The starting design is a 70-residue minibinder against an SCP domain-containing protein from Batrachochytrium dendrobatidis. Every structure and binding outcome here is a prediction, with no experimental measurement behind it.

Target sequence: MDILFQKRDNDPSQRNGCRRAFQPSPSSAASNTPSRTNSPSPPAPKPPPSNAADFSRRCLDRMNYYRRLHKRPDLIMTDTLIASAQDWASNCEWRHNFGGQNLYSGKDPSCIGAVDMWYDEIKLLRTNPVYVSSVFTFAGHFTQIVSPNSIYAGCAVGCKTVCNFSPPGNIVGSWMSY

Starting binder: MEEPIIARVRAYRAGRNEFAVVFVLSDGRTVLIRTRVETDEVDKKKYLVFDVTVTDPDGTVEDYQGAVKL

Computed backbone of the complex, before any changes:
Amino acid sequence: MDILFQKRDNDPSQRNGCRRAFQPSPSSAASNTPSRTNSPSPPAPKPPPSNAADFSRRCLDRMNYYRRLHKRPDLIMTDTLIASAQDWASNCEWRHNFGGQNLYSGKDPSCIGAVDMWYDEIKLLRTNPVYVSSVFTFAGHFTQIVSPNSIYAGCAVGCKTVCNFSPPGNIVGSWMSY
Amino acid sequence: MEEPIIARVRAYRAGRNEFAVVFVLSDGRTVLIRTRVETDEVDKKKYLVFDVTVTDPDGTVEDYQGAVKL
């Protein structure tokens, strides 16, 4: 079941991205059961499956189309970021786990719908340049896509669509022209 | 107009490297702020990452994310 985070198809200017139905707070009283200190080192990232790389390339192609409109260098795809995006996309929890991350609840094998929804937040902006701290509350997916701070990206789809960016694009206290 | 006020605040450890603060506002909204320190996998620098989740009384959720370079 898709939990659509795209706005209702009538007015994207009202919302700044994805949302989902309310869920009860997970509230964890204790962080740790008796430790499960099995393998302490994370395994090295594996090369992504070939269809995962194809999905990620389609996402980056669409984002790079938009980045060129804003005179940004193309994002460079890495296997490390694809793998982390795939791991998180396979988790159905709606939560960020990575410090430069866009999430989309739909399934779009082209990735175009997800990227277009994120980019469309540009319609909410009234100034150029923008102060990042104020825009990540309503246009943070757009600013992440076009941020001059991000160099690499990787995307995946599963329960949700995930794009991870490195370095993170929404650096608080900075100004970004667009 | 009048801004809503904070009716309740709770802070807790959300995981080994994650801390959270929950505000419950007088208009029924909940604001959850989660923070963690990440080492970026590619540039190897540390960032204080924070996520802000606003949940409306009708169940609508909005998520925001930012990072501070350490």

The binder meets the target mainly through strands 3 to 5. On strand 5, D63 hydrogen-bonds to target W94, Q65 to the backbone of target F98 and Q101, and A67 pairs backbone to backbone with target N170 and V172. Binder F50 and Y64 rest against target F136, and binder Y47 against target P168 and I171. Each variant is compared with its parent, the best design so far.

## Position 59

Would the G59M variant outcompete the parent for the target?

Prediction: No, plausibly it would lose. The strand 5 glycine grazes target F22, while methionine only brushes target N16 in a shifted pose. The binder may need glycine's flexibility here.

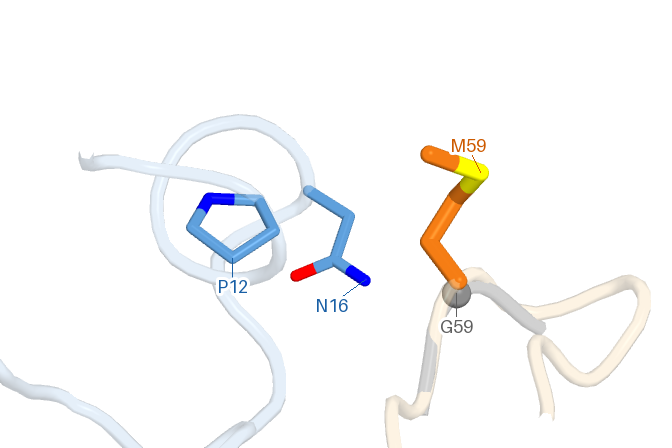
G59M near target P12 and N16, with the parent laid onto the new pose; the old side chain is gray, the new one orange and target residues blue. The close-ups each come from a single predicted structure, whose polar contacts are dashed; the description keeps to bonds found in a majority of the models.

## Position 13

Following R13H, how does the binder compare with the parent?

Prediction: It binds comparably, and the parent stays. Neither side chain at this strand 1 position keeps a contact with the target, which may explain the tolerance.

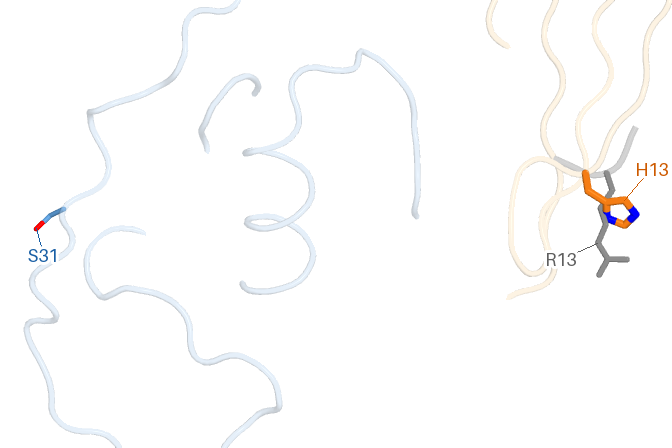
R13H with target S31.

## Positions 38 and 41

Are E38L and E41M together likely to make the binder stickier?

Prediction: No, likely less sticky. On strand 3, leucine still touches target F98 but lacks glutamate's hydrogen bond to the target G99 backbone. Loop residue 41 goes from skimming target T80 to lying against T80, S84 and F98. The pose shifts, and binder R36 and F50 lose contacts. Neither replacement can be blamed alone.

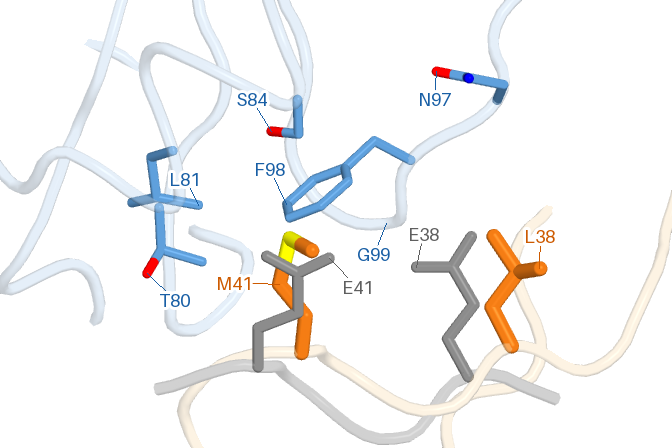
E38L and E41M with target T80, S84, F98 and G99.

## Positions 60 and 61

Would the variant with T60W and V61L bind better or worse than the parent?

Prediction: Better, so both replacements are carried forward. The old strand 5 residues only graze the target around R19 and F22. In a shifted pose, binder L61 rests on target W94, while W60 lightly touches target R8, D11 and R19. Binder Q65 gains a backbone hydrogen bond to target N170. Larger nonpolar side chains may seat the strand better, though their separate shares are unknown.

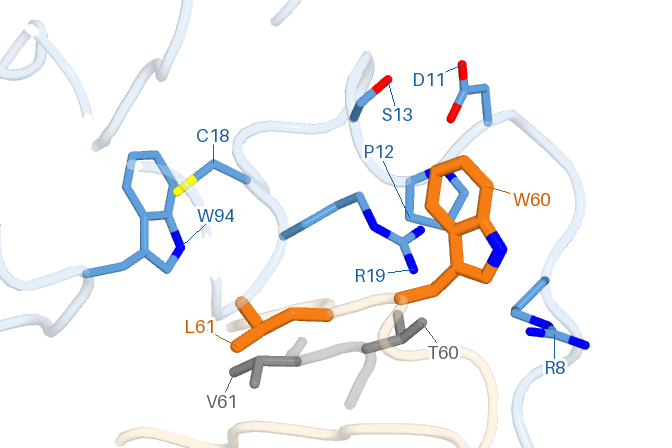
T60W and V61L with target R8, D11, R19 and W94.

## Position 42

True or false: relative to the parent, V42F would favor binding?

Prediction: True, and this variant becomes the parent. The loop valine contacts target Y152 and P167; phenylalanine keeps both and reaches I151, plausibly covering more of this hydrophobic patch. Binder E62 also gains salt bridges to target R8 and R15. In this model, binder W60 and L61 lie along the target loop around C18.

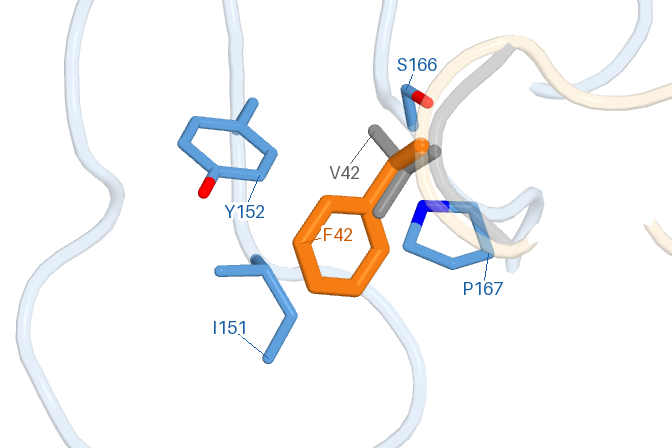
V42F with target I151, Y152, S166 and P167.

## Position 24

Would the V24D variant outcompete the parent?

Prediction: No, it would probably lose. Neither residue at this strand 2 site holds a target contact, yet the pose moves and binder W60 and E62 lose contacts. A charge in place of valine may disturb the binder's own fold.

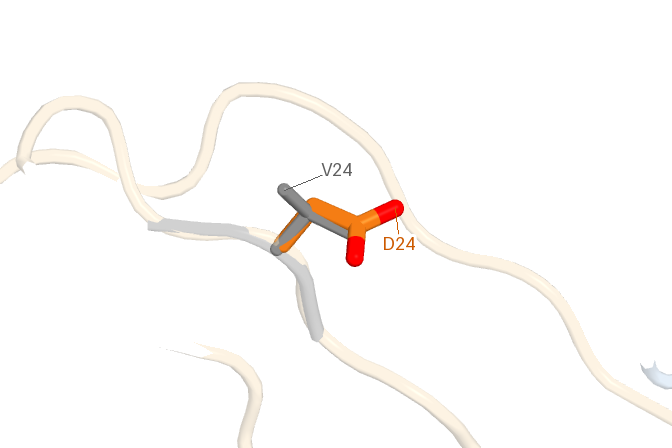
V24D, with the parent laid onto the new pose and no target residue close enough to draw.

## Position 38

Following E38Q, how does binding compare with the parent's?

Prediction: It is worse. Glutamine keeps the hydrogen bond from strand 3 to target G99 but leans on G99 instead of F98, and binder L61 and Y64 each lose a contact. Since the bond survives, glutamate's charge or exact placement may matter.

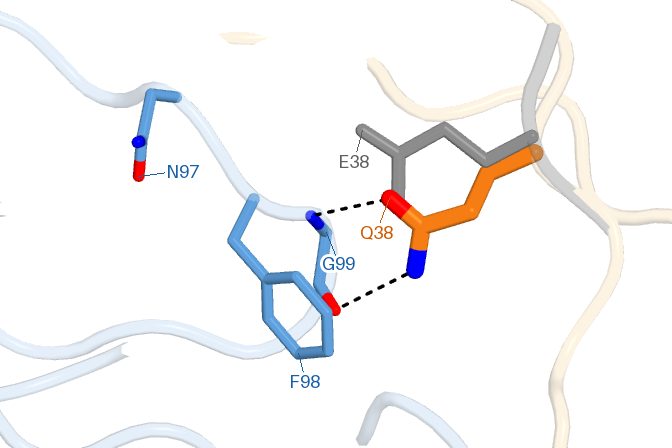
E38Q with target N97, F98 and G99.

## Positions 65 and 67

Are Q65E and A67R together likely to make the binder stickier?

Prediction: No, likely far less sticky. In the parent, these strand 5 residues hydrogen-bond to target F98, G100, Q101, N170 and V172. The variant cannot be placed reliably, so its contacts are unknown. New charge or bulk may upset that network, but the two effects cannot be separated.

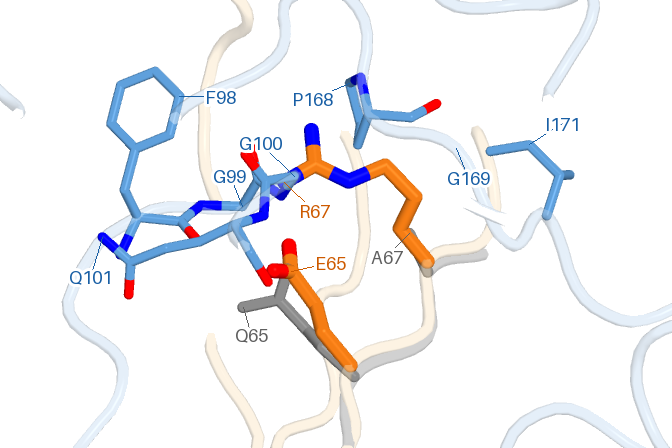
Q65E and A67R laid onto the parent's pose, near target F98, G100, Q101 and P168.

## Position 61

Would the L61F variant bind better or worse than the parent?

Prediction: Far worse. Leucine on strand 5 touches target C18 and pairs with its backbone. Phenylalanine instead meets target W94, the pose shifts, and salt bridges to target R8 and R15 are lost. The ring may be too bulky for the seat beside C18.

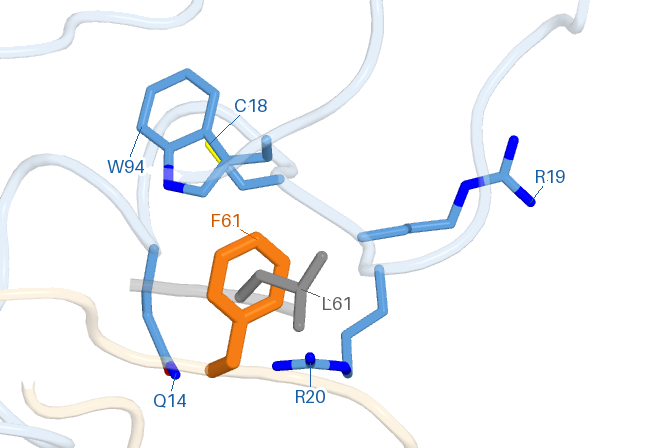
L61F with target C18, R19 and W94.

## Position 60

True or false: W60D would favor binding over the parent?

Prediction: False; it would disfavor binding. The strand 5 tryptophan spans target R15, G17, C18 and R19. Aspartate forms a salt bridge with target R15, but binder E62 loses its own, and binder L61 leaves target C18. Broad coverage seems worth more here than a charge pair.

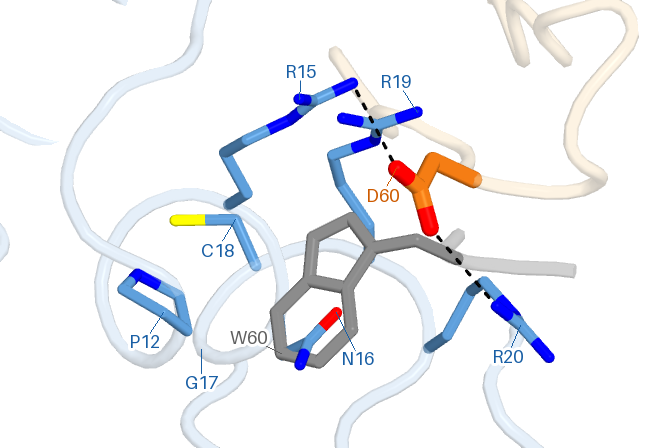
W60D with target R15, G17, C18 and R19.

## Position 36

Would the R36N variant outcompete the parent?

Prediction: No, plausibly it would lose by a wide margin. The strand 3 arginine only skims target H96 to G99, and asparagine keeps no contact. The pose shifts, costing binder D56 and W60 contacts. The local contacts do not explain so large a drop.

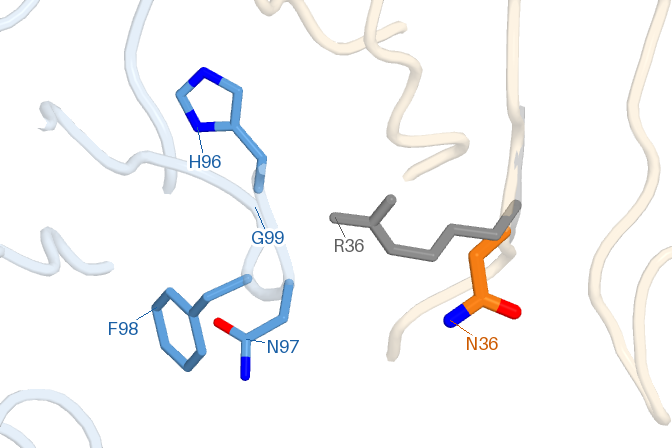
R36N with target H96, N97, F98 and G99.

## Position 65

Following Q65F, how does the binder compare with the parent?

Prediction: It binds far worse. Phenylalanine on strand 5 meets target H96, Q101 and H141 and keeps the backbone bond to N170, in a shifted pose. However, a ring cannot supply the amide's hydrogen bonds to the backbone of target F98, G100 and Q101, which probably anchor the strand.

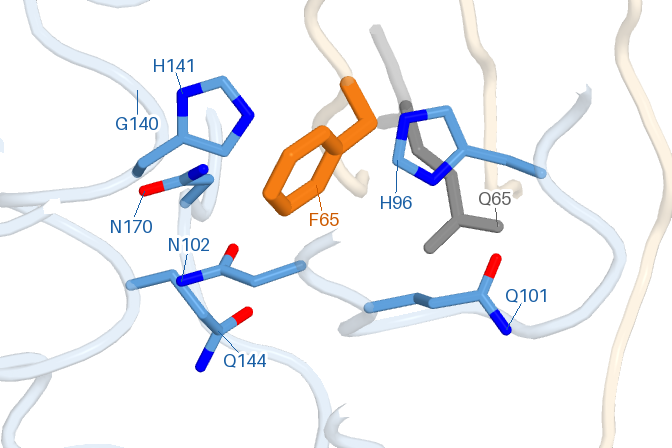
Q65F with target H96, Q101, H141 and N170.

## Position 63

Is D63S likely to make the binder stickier?

Prediction: No, likely much less sticky. The strand 5 aspartate sits against target W94 and H96, with a hydrogen bond to W94 and a backbone bond to H141. Serine makes only a hydrogen bond to target H96, suggesting that aspartate's reach or charge is needed.

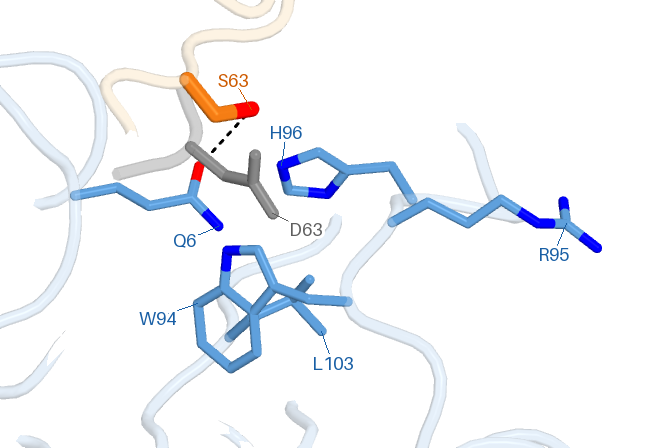
D63S with target W94, R95 and H96.

## Positions 42 and 47

Would the variant with F42L and Y47L bind better or worse than the parent?

Prediction: Far worse. In the parent, loop residue F42 covers target I151, Y152 and P167, while Y47 on strand 4 covers target P168 and I171. No dependable pose emerges for the variant. Leucines may cover this surface less well than rings, though either replacement could be responsible.

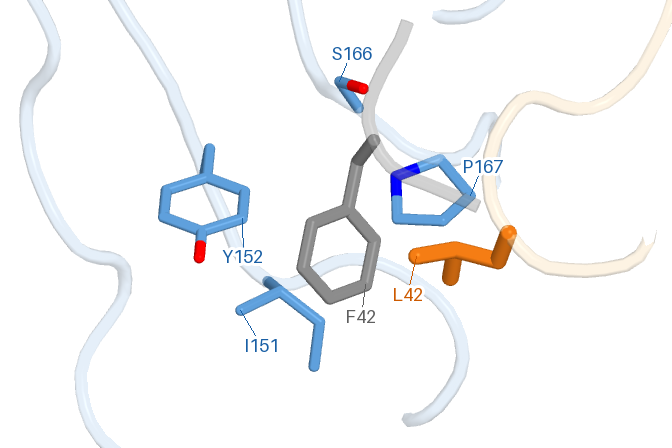
F42L laid onto the parent's pose, near target I151, Y152, S166 and P167.

## Position 33

True or false: relative to the parent, I33Y would favor binding?

Prediction: False; it would weaken binding. Neither residue at this strand 3 site engages the target steadily, but the pose moves and binder L61 parts from target C18. The effect is presumably indirect, perhaps through the binder's internal packing.

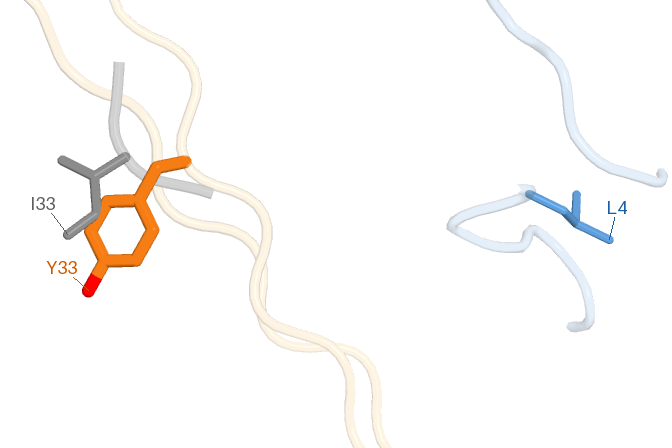
I33Y with target L4.

## Position 58

Would the D58A variant outcompete the parent?

Prediction: No, plausibly it would lose. The loop aspartate just reaches target R19, whereas alanine has no lasting contact, and binder D56 and W60 lose hold of target R15. A negative charge may suit this arginine-rich target loop.

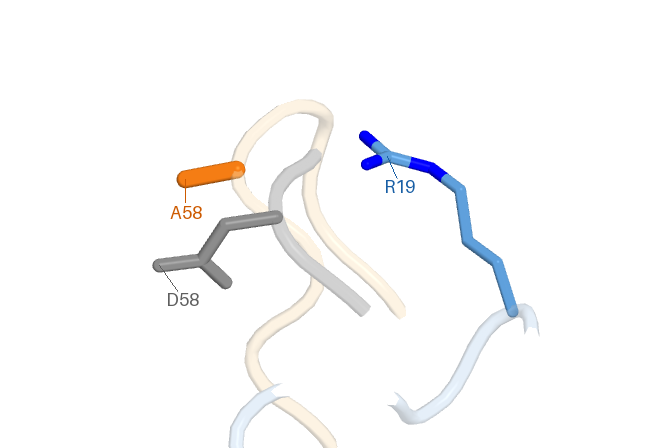
D58A with target R19.

## Position 59 again

Following G59I, how does the binder compare with the parent?

Prediction: It binds far worse. Glycine brushes target C18, R19 and R20; isoleucine holds no contact, the pose shifts, and binder D56 and W60 lose contacts with that loop. As with methionine, a side chain may hinder the backbone shape at the start of strand 5.

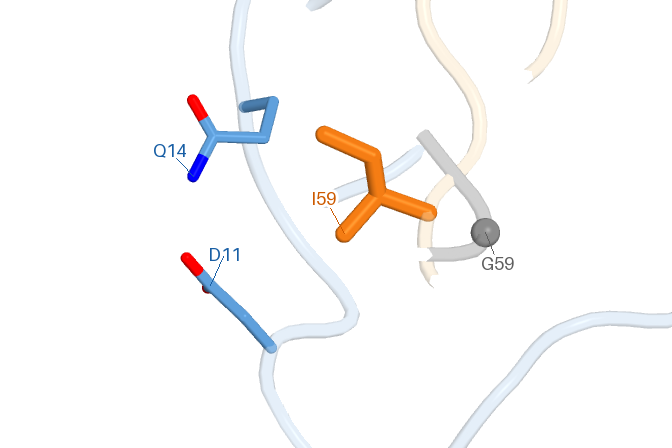
G59I near target D11 and Q14, with the parent laid onto the new pose.

## The resulting design

The best design carries T60W, V61L and V42F, and is predicted to bind far better than the start, with a confidently modelled interface.

Final binder: MEEPIIARVRAYRAGRNEFAVVFVLSDGRTVLIRTRVETDEFDKKKYLVFDVTVTDPDGWLEDYQGAVKL

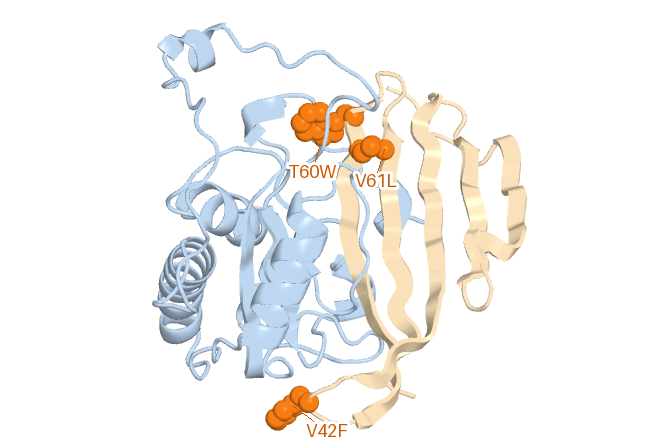
The whole final complex, with the target pale blue, the binder pale orange and side chains that differ from the start as orange spheres.

## What does this target want?

The predictions favor a binder whose strand 5 carries the hydrogen bonds: aspartate at 63 for target W94, glutamine at 65 for the target backbone from F98 to Q101, and backbone pairing at 67. They favor aromatic rings at binder 42 and 47 over the hydrophobic surface around target Y152 and P168, and glutamate at binder 38 beside target G99. Along the target loop from R15 to R20, they prefer binder W60 and L61, flanked by the acidic D56, D58 and E62.

They argue against bulky residues at binder 59, phenylalanine at 61 or 65, and removing the acids at 38, 58 or 63. Binder V24, I33 and R36 are also best kept, since the replacements tried there weaken predicted binding despite little or no direct contact.